Editing a minibinder against a DUF3783 domain

The target was a DUF3783 domain-containing protein from Thermoplasmata.

Target sequence: MAEIGVMVYGFSKEAALEIREYLERINGEEVALVSGSGREEDIVGDILEDEGYDTFIELEDPRVVMFLGFDGPRIHASMDGFPSLEGGRPIFCTPTERNISWKLKELLEDLMEEREYFRNRQRQGG

Starting binder: MIDLKKMTKEELEKYLKEELKDIIPSFEDAVDEGDEDDLYFRLYLKVDGVEYKVSMIVIPVDGEKSAFIEVAGADDEEPFVTLKLK

Predicted structure:
């Protein structure tokens, strides 16, 4: 059983496997791969426990990478060398006790809304 | 008994730079490298039993990349502080 993992959303299966391979290489251990594709109405915590789920749906936006069980140095190394995938960098995040009880769509909306809030504020602060 | 909402902006910046010292370099490097991609990371800090949403982003401002940290209470929609890293 892997001690760390990653949940991906918005990636093709090929890209998701590249992400896991990369993370296993940079971190030196097995990484569980979890997909959120098509599970927008499911509870995040349930999704994270379902390693056998094998559906991947590529999206232009959002594309999300959730680190599971990573410490700070691993997150830094993983983001710093993250492979160049079509469409730019994904949204990176971590789980909490609160957000694992949400439906995936609620988490996705929260991340996208906050990113857009940032972008709008900084355009005005320029 | 640390309460991030009661800190001055200067105190909070110092606190966060220490707490996030392993991650902040990724954002500072993204500014220095000047590539076209934004970098966005959402994490959470638990401080004396209170959870905060922390968002770190590198975006262009007036044609230059800048790095920011915003902090909000975990249940709040709006941050109570925005800090410019670089």

All structures and effects on binding described here came from computer prediction, not laboratory measurement.

Step 1. The binder's first edits were aspartate 38 to leucine and glutamate 70 to asparagine. Asp38 had made a backbone hydrogen bond with target Arg89 and a salt bridge with Arg119, while Glu70 touched target Phe118 and paired with Arg121. Swapped into the starting design, the edits greatly boosted predicted binding and were kept. Leu38 lay against target Arg115, and Asn70 stayed on Phe118. Neutral side chains may have suited this partly nonpolar helix face, though the contacts did not readily explain such a gain from giving up two salt bridges.

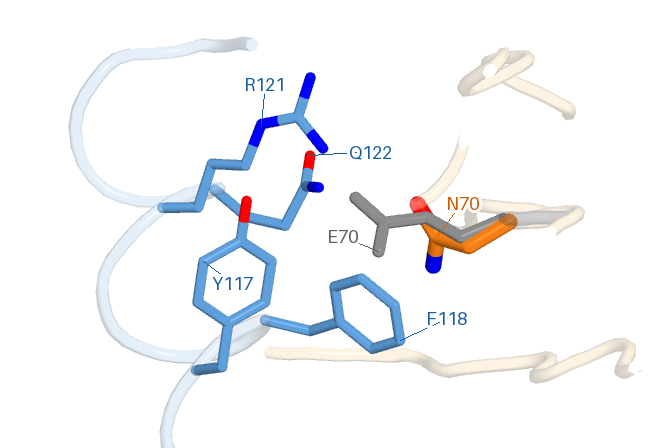
Glutamate 70 to asparagine near target Phe118 and Arg121, with the old side chain gray, the new one orange and target residues blue. Each close-up shows one of several predicted models, with close polar atoms joined by dashes; a bond that most other predictions lack is treated as absent in the text.

Step 2. Next came leucine 38 to tyrosine and tyrosine 40 to glycine. Both old residues touched target Arg115, and Tyr40 also contacted Ile91 and hydrogen-bonded to Glu114. The prediction: a much worse binder. Tyr38 still reached Arg115, but Gly40 kept only its backbone pairing with target Phe92. Removing the ring probably left a gap, and glycine also tends to destabilize strands.

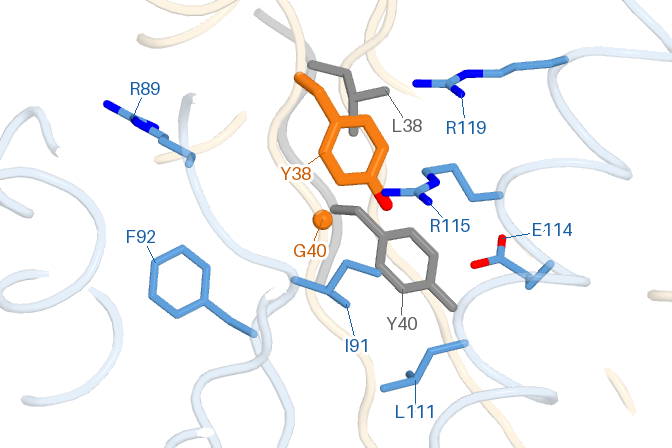
Tyrosine 40 to glycine and leucine 38 to tyrosine, with target Ile91, Phe92, Glu114 and Arg115.

Step 3. The edits were serine 26 to glutamine and phenylalanine 41 to histidine. Ser26 had hydrogen-bonded to target His76, and Phe41 sat among target Phe67, Ile75, Met79 and Phe92. The computed change in binding was a large decrease. The complex could not be modelled reliably. A polar histidine plausibly suited that greasy pocket poorly, although the longer glutamine could also have interfered.

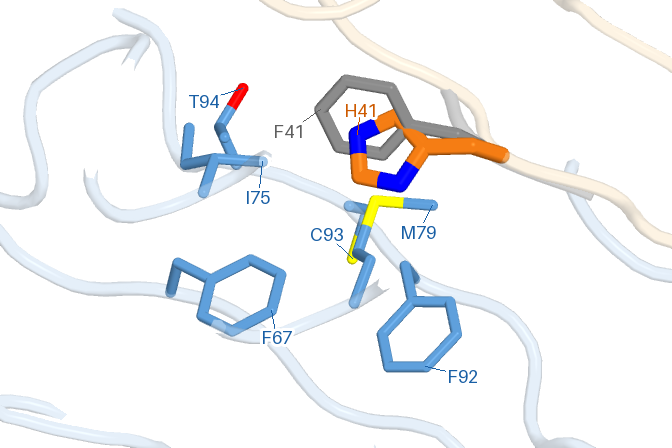
Phenylalanine 41 to histidine among target Phe67, Ile75, Met79 and Phe92.

Step 4. This step combined aspartate 22 to isoleucine with tyrosine 44 to alanine. Asp22 had rested against target Gly72 and Pro73, and Tyr44 against target Thr96. For binding the target, the pair was predicted to be unfavorable. Ile22 found no lasting contact, Ala44 made only a backbone hydrogen bond to target Thr94, and binder Ser26 let go of target His76. The binder's first helix had apparently loosened.

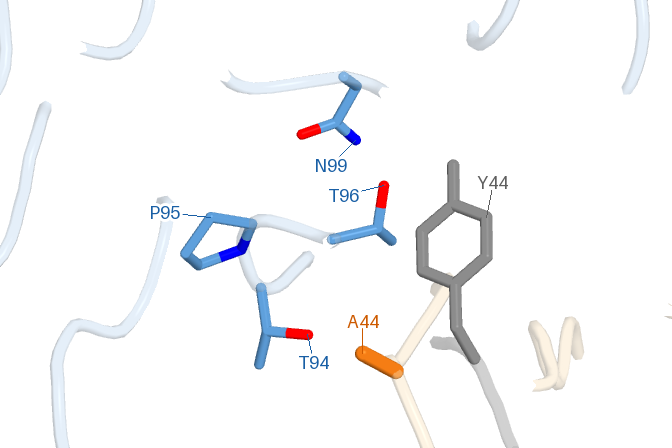
Tyrosine 44 to alanine beside target Thr94, Pro95 and Thr96.

Step 5. Here the edits were aspartate 22 to glutamate, next to target Gly72 and Pro73, and leucine 38 to isoleucine, next to target Arg115. With both applied, predicted binding was roughly maintained, and the best design so far stayed in place. Glu22 kept the same neighbors, while Ile38 shifted to target Arg119. Both edits preserved side-chain character, which probably explained the tolerance.

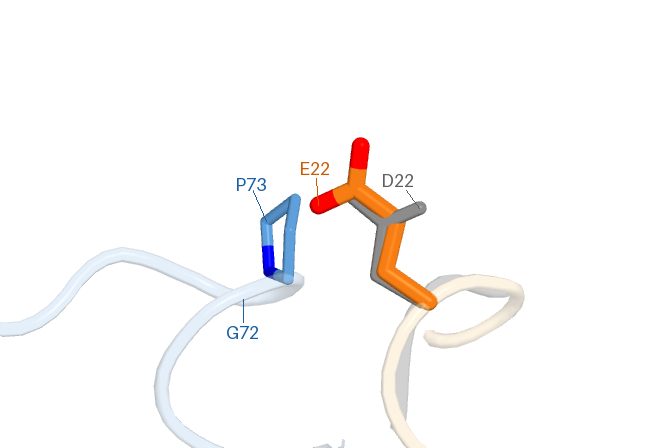
Aspartate 22 to glutamate beside target Gly72 and Pro73.

Step 6. Alanine 30 to leucine came with aspartate 75 to histidine. Ala30 had only grazed target Arg89, whereas Asp75 formed a salt bridge with target Arg98. On evaluation, this binder was expected to bind far more weakly than the best design so far. Leu30 gained nothing, and His75 met Arg98 through a hydrogen bond and close contact, which probably could not replace the charge pairing.

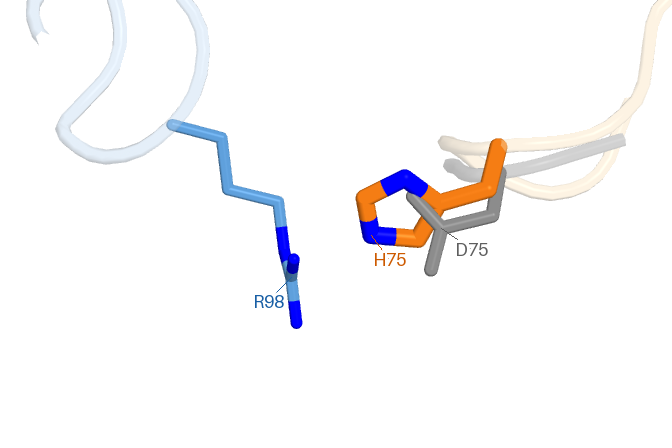
Aspartate 75 to histidine beside target Arg98.

Step 7. The edits were tyrosine 40 to phenylalanine and phenylalanine 68 to isoleucine. Tyr40 had hydrogen-bonded to target Glu114 and touched Ile91 and Arg115, while Phe68 leaned on target Gln122. Placed in the best design so far, they severely impaired modelled binding. Phe40 lost the hydrogen bond and the Arg115 contact, and Ile68 hardly reached the target. The tyrosine hydroxyl may have mattered, but its removal was not tested alone.

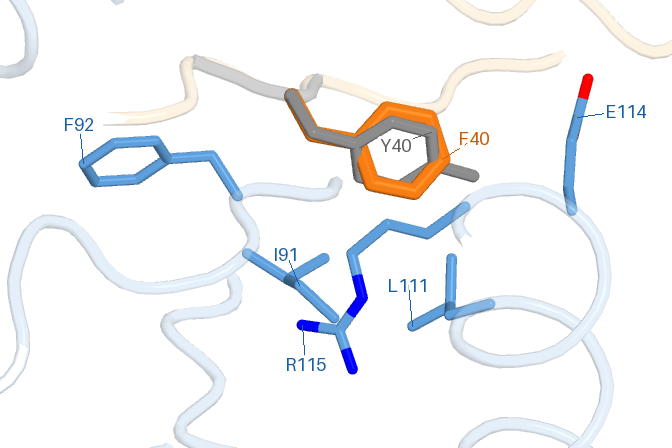
Tyrosine 40 to phenylalanine near target Ile91, Glu114 and Arg115.

Step 8. Leucine 38 to valine, at target Arg115, was paired with arginine 42 to asparagine. Arg42 had made backbone hydrogen bonds with target Phe92 and Thr94, touched Leu111, and formed salt bridges with Asp110 and Glu114. The result was a far worse predicted binder. Both new residues merely brushed the target. Asparagine likely lacked the reach and charge to serve the two acids, and the backbone pairing went too.

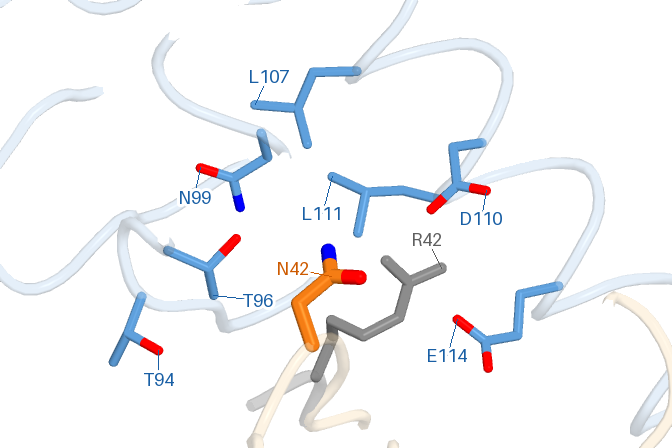
Arginine 42 to asparagine near target Thr94, Asp110, Leu111 and Glu114.

Step 9. Arginine 42 to asparagine, at target Asp110 and Glu114, was tried again, now with isoleucine 57 to tryptophan. Ile57 had been only loosely in touch with target Arg115 and Phe118. Predicted binding showed a steep decrease. No dependable binding arrangement emerged. Losing the arginine was the factor shared with step 8, and the bulky tryptophan may have added crowding.

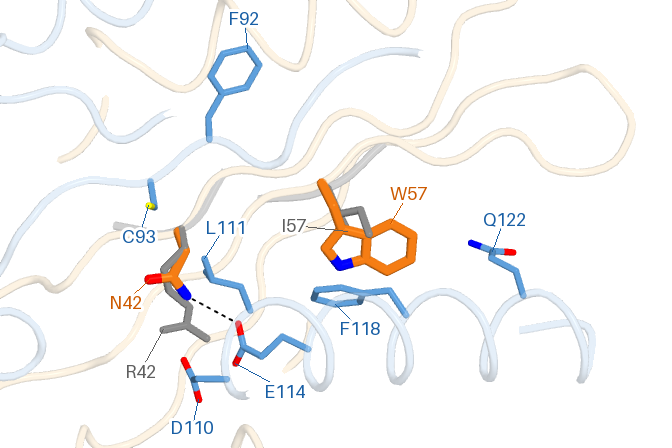
Arginine 42 to asparagine and isoleucine 57 to tryptophan, with target Asp110, Glu114 and Phe118.

Step 10. Aspartate 22 to isoleucine, beside target Gly72 and Pro73, returned with asparagine 70 to glutamate, beside target Phe118. The combination was computed to be strongly unfavorable for binding. The binder's placement became uncertain, leaving no contacts to interpret. The drop fitted both step 4, which included Ile22, and step 1, which removed Glu70, without separating their effects.

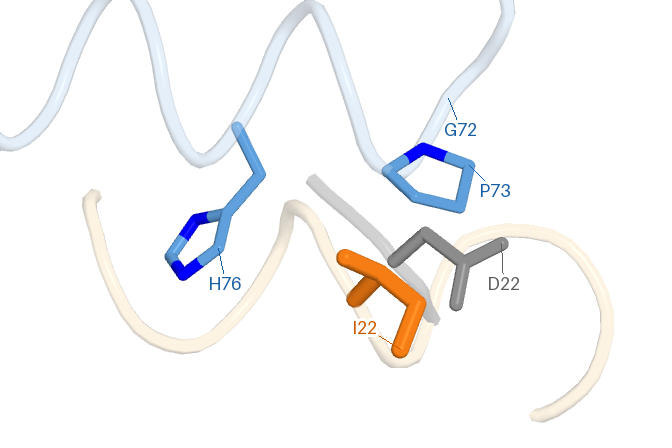
Aspartate 22 to isoleucine near target Gly72, Pro73 and His76.

Step 11. The edits were glutamate 51 to aspartate and lysine 53 to leucine. Glu51 had formed a salt bridge with target Arg98, and Lys53 hovered near target Asp110 and Glu114. With these applied, binding was expected to be greatly reduced. Again the complex was too uncertain to read. Shortening the acid and removing a positive charge near the target's acids could each have weakened the electrostatic match.

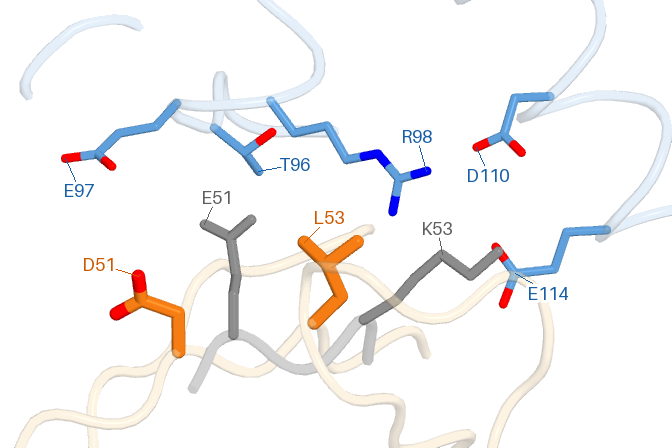
Glutamate 51 to aspartate and lysine 53 to leucine, with target Arg98, Asp110 and Glu114.

Step 12. Aspartate 37 to glutamate accompanied phenylalanine 41 to leucine. Asp37 had skimmed target Gly88 and Arg89, and Phe41 occupied the pocket around target Ile75, Met79 and Phe92. Once evaluated, this binder was predicted to bind more strongly, and it became the best design so far. Glu37 gained a salt bridge and a backbone hydrogen bond with Arg89. Leu41 stayed in the pocket, though without touching target Phe67 or Thr94. The acid's extra reach, a more comfortable hydrophobic fit, or both may have helped.

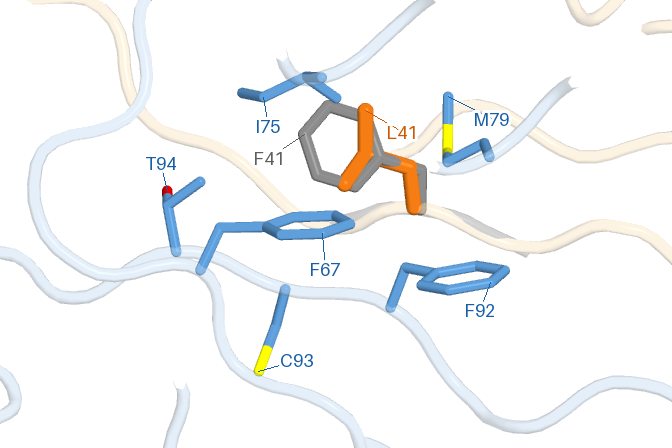
Phenylalanine 41 to leucine among target Ile75, Met79, Phe92 and Cys93.

Step 13. The edits were aspartate 22 to phenylalanine, at target Gly72 and Pro73, and leucine 39 to aspartate, at target Arg89 and Phe92. Introduced into the best design so far, they impaired predicted binding. Phe22 touched only Gly72, and binder Ile23 slipped off target Gly72 and Ile75. Asp39 gained a salt bridge with Arg89 but lost Phe92, so the new charge pair apparently did not make up for the lost nonpolar contacts.

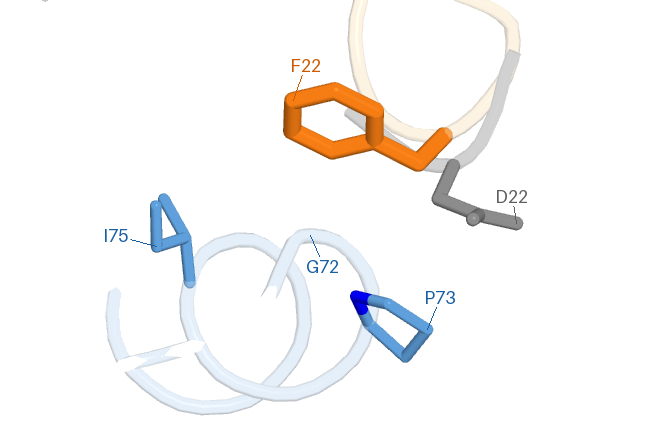
Aspartate 22 to phenylalanine near target Gly72, Pro73 and Ile75.

Step 14. Glutamate 37 to methionine came with leucine 39 to isoleucine. Glu37 had paired with target Arg89, while Leu39 touched Arg89 and Phe92. The modelled outcome: a much poorer binder. Met37 lay against target Arg115 and Phe118 instead, Ile39 held no consistent contact, and the binder's first helix lost target His76 and Met79. The binder seemed to have shifted as its hold on Arg89 weakened.

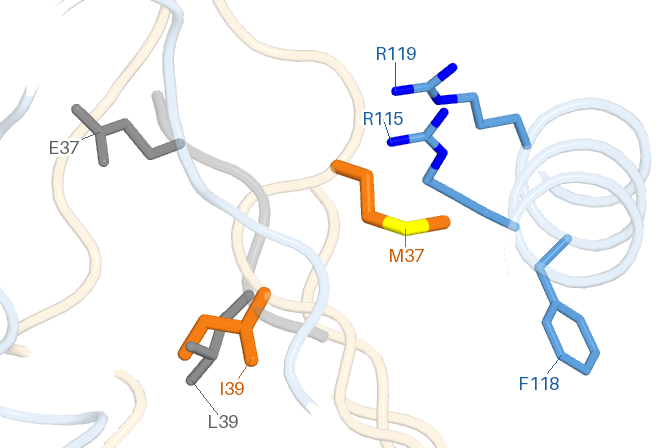
Glutamate 37 to methionine and leucine 39 to isoleucine near target Arg115, Phe118 and Arg119, with the old binder laid onto the new pose.

Step 15. The edits were leucine 38 to aspartate and isoleucine 59 to phenylalanine. Leu38 had touched target Arg115, and Ile59 target Phe118 and Gln122. The predicted change in binding was an increase, and both edits were carried forward. Asp38 recovered its original bonds to target Arg89 and Arg119, while Phe59 spread across target Arg115, Phe118, Arg119 and Gln122. The ring probably covered that helix face better, taking over the Arg115 contact. Asp38's return also hinted that Asn70 had been the useful edit in step 1.

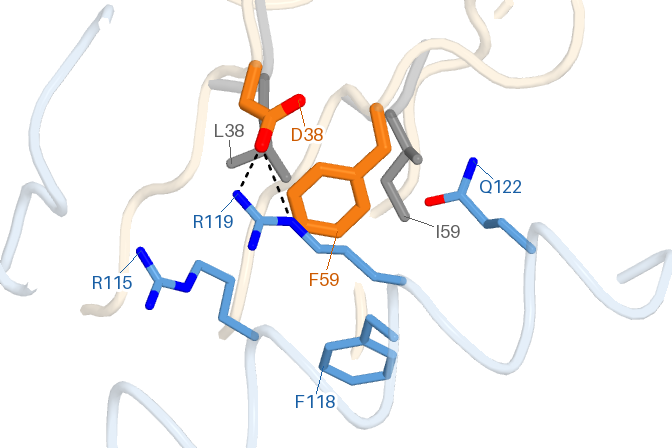
Isoleucine 59 to phenylalanine and leucine 38 to aspartate, with target Arg115, Phe118, Arg119 and Gln122.

Step 16. Phenylalanine 27 to leucine was combined with aspartate 75 to threonine. Phe27 had rested on target Met79, and Asp75 paired with target Arg98. The edits were unfavorable for modelled binding. Leu27 no longer held Met79, and Thr75 scarcely reached Arg98. As in step 6, losing the acid was a plausible cause, here alongside the missing ring.

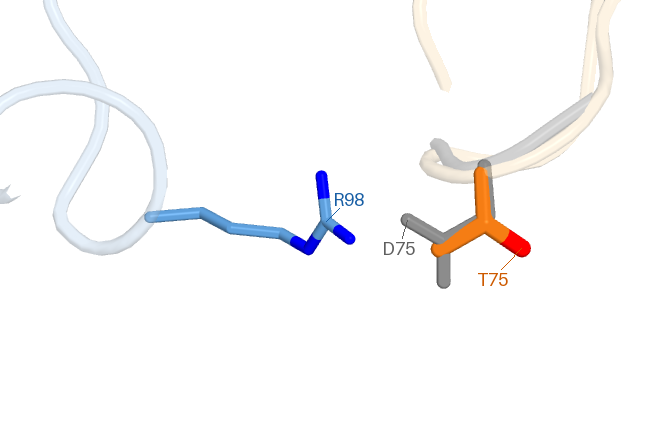
Aspartate 75 to threonine beside target Arg98.

Step 17. The edits were arginine 42 to glutamate, at target Asp110 and Glu114, and phenylalanine 59 to leucine, on the target helix around Phe118. With both in place, predicted binding was sharply reduced. Glu42 kept the backbone pairing but lost both salt bridges and brought a negative charge close to Asp110. Leu59 lost target Arg115. Charge repulsion was a likely contributor, and backbone pairing did not rescue the design.

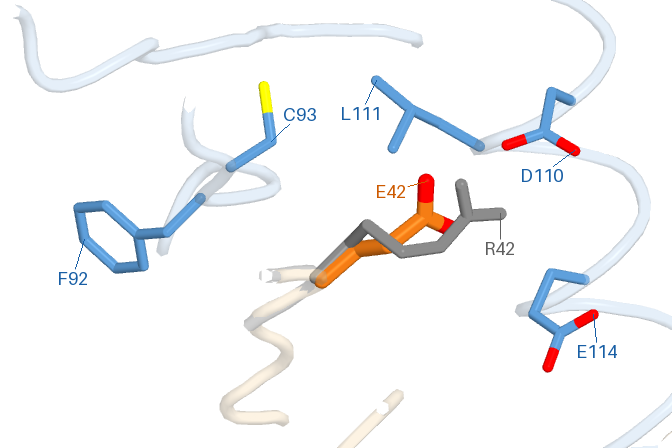
Arginine 42 to glutamate near target Asp110, Leu111 and Glu114.

Step 18. Leucine 41 to tyrosine came with valine 61 to alanine. Leu41 had contacted target Met79, Phe92 and Cys93, and Val61 target Gln122. The evaluated binder was expected to bind much more weakly than the best design so far. Ala61 kept its neighbor and Tyr41 added target Ile75 and Thr94, so the contacts at these positions did not explain the drop. Burying a hydroxyl may have been costly, in keeping with histidine in step 3.

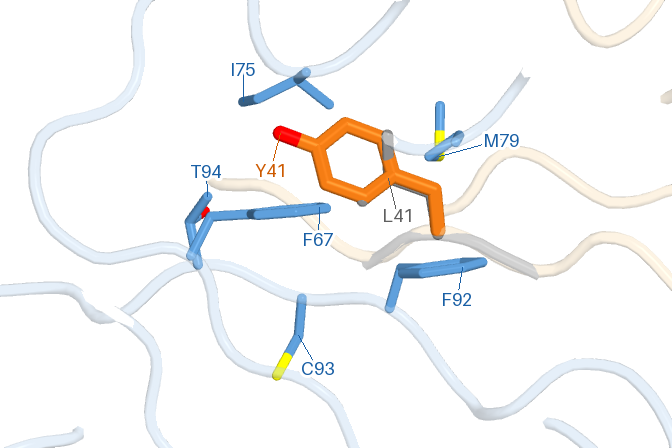
Leucine 41 to tyrosine among target Ile75, Met79, Phe92 and Thr94.

Step 19. The edits were tyrosine 44 to threonine and phenylalanine 59 to aspartate. Tyr44 had covered target Pro95 and Thr96 and hydrogen-bonded to Asn99, while Phe59 spanned target Arg115, Phe118, Arg119 and Gln122. Swapped into the best design so far, they badly impaired predicted binding. Thr44 kept only Thr96, and Asp59 made just glancing contact with target Gln122 and Arg123. Both sites probably needed a broad side chain, and the acid formed no salt bridge despite the nearby arginines.

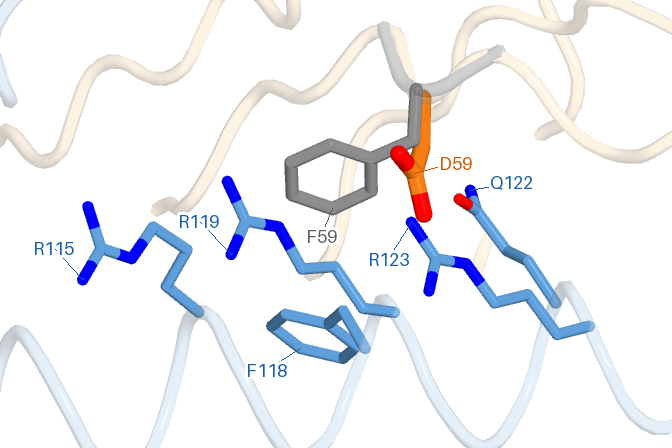
Phenylalanine 59 to aspartate near target Phe118, Arg119, Gln122 and Arg123.

The best design overall came from step 15. It differed from the start by Glu37, Leu41, Phe59 and Asn70, and was predicted to bind far better, with a confidently modelled interface.

Final binder: MIDLKKMTKEELEKYLKEELKDIIPSFEDAVDEGDEEDLYLRLYLKVDGVEYKVSMIVFPVDGEKSAFINVAGADDEEPFVTLKLK

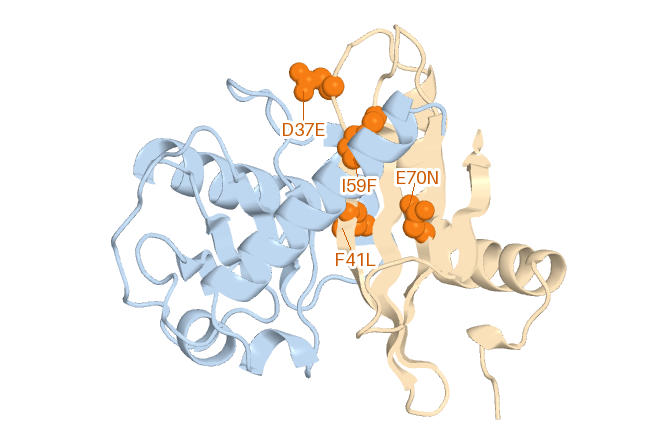
The whole final complex, with the target pale blue, the binder pale orange and the side chains that differ from the start as orange spheres.

Since edits came in pairs, the preferences at single positions were inferences. The predictions favored a binder strand paired with target Phe92 and Thr94, carrying leucine at 39, tyrosines at 40 and 44, and a fully nonpolar residue such as leucine at 41. They favored arginine at binder position 42 for target Asp110 and Glu114, and acids at binder positions 37 and 38 near target Arg89 and at 75 for target Arg98, although Glu37's contacts were not retained in the final model. Around target Phe118, they favored the binder's broad Phe59 and neutral Asn70. On the binder's first helix, they favored an acid at 22, with Ser26 and Phe27 meeting target His76 and Met79.

The binder edits to avoid, by these predictions, were polar rings at 41, asparagine or an acid at 42, hydrophobic residues at 22, loss of the acid at 75, and smaller side chains at 40, 44 or 59.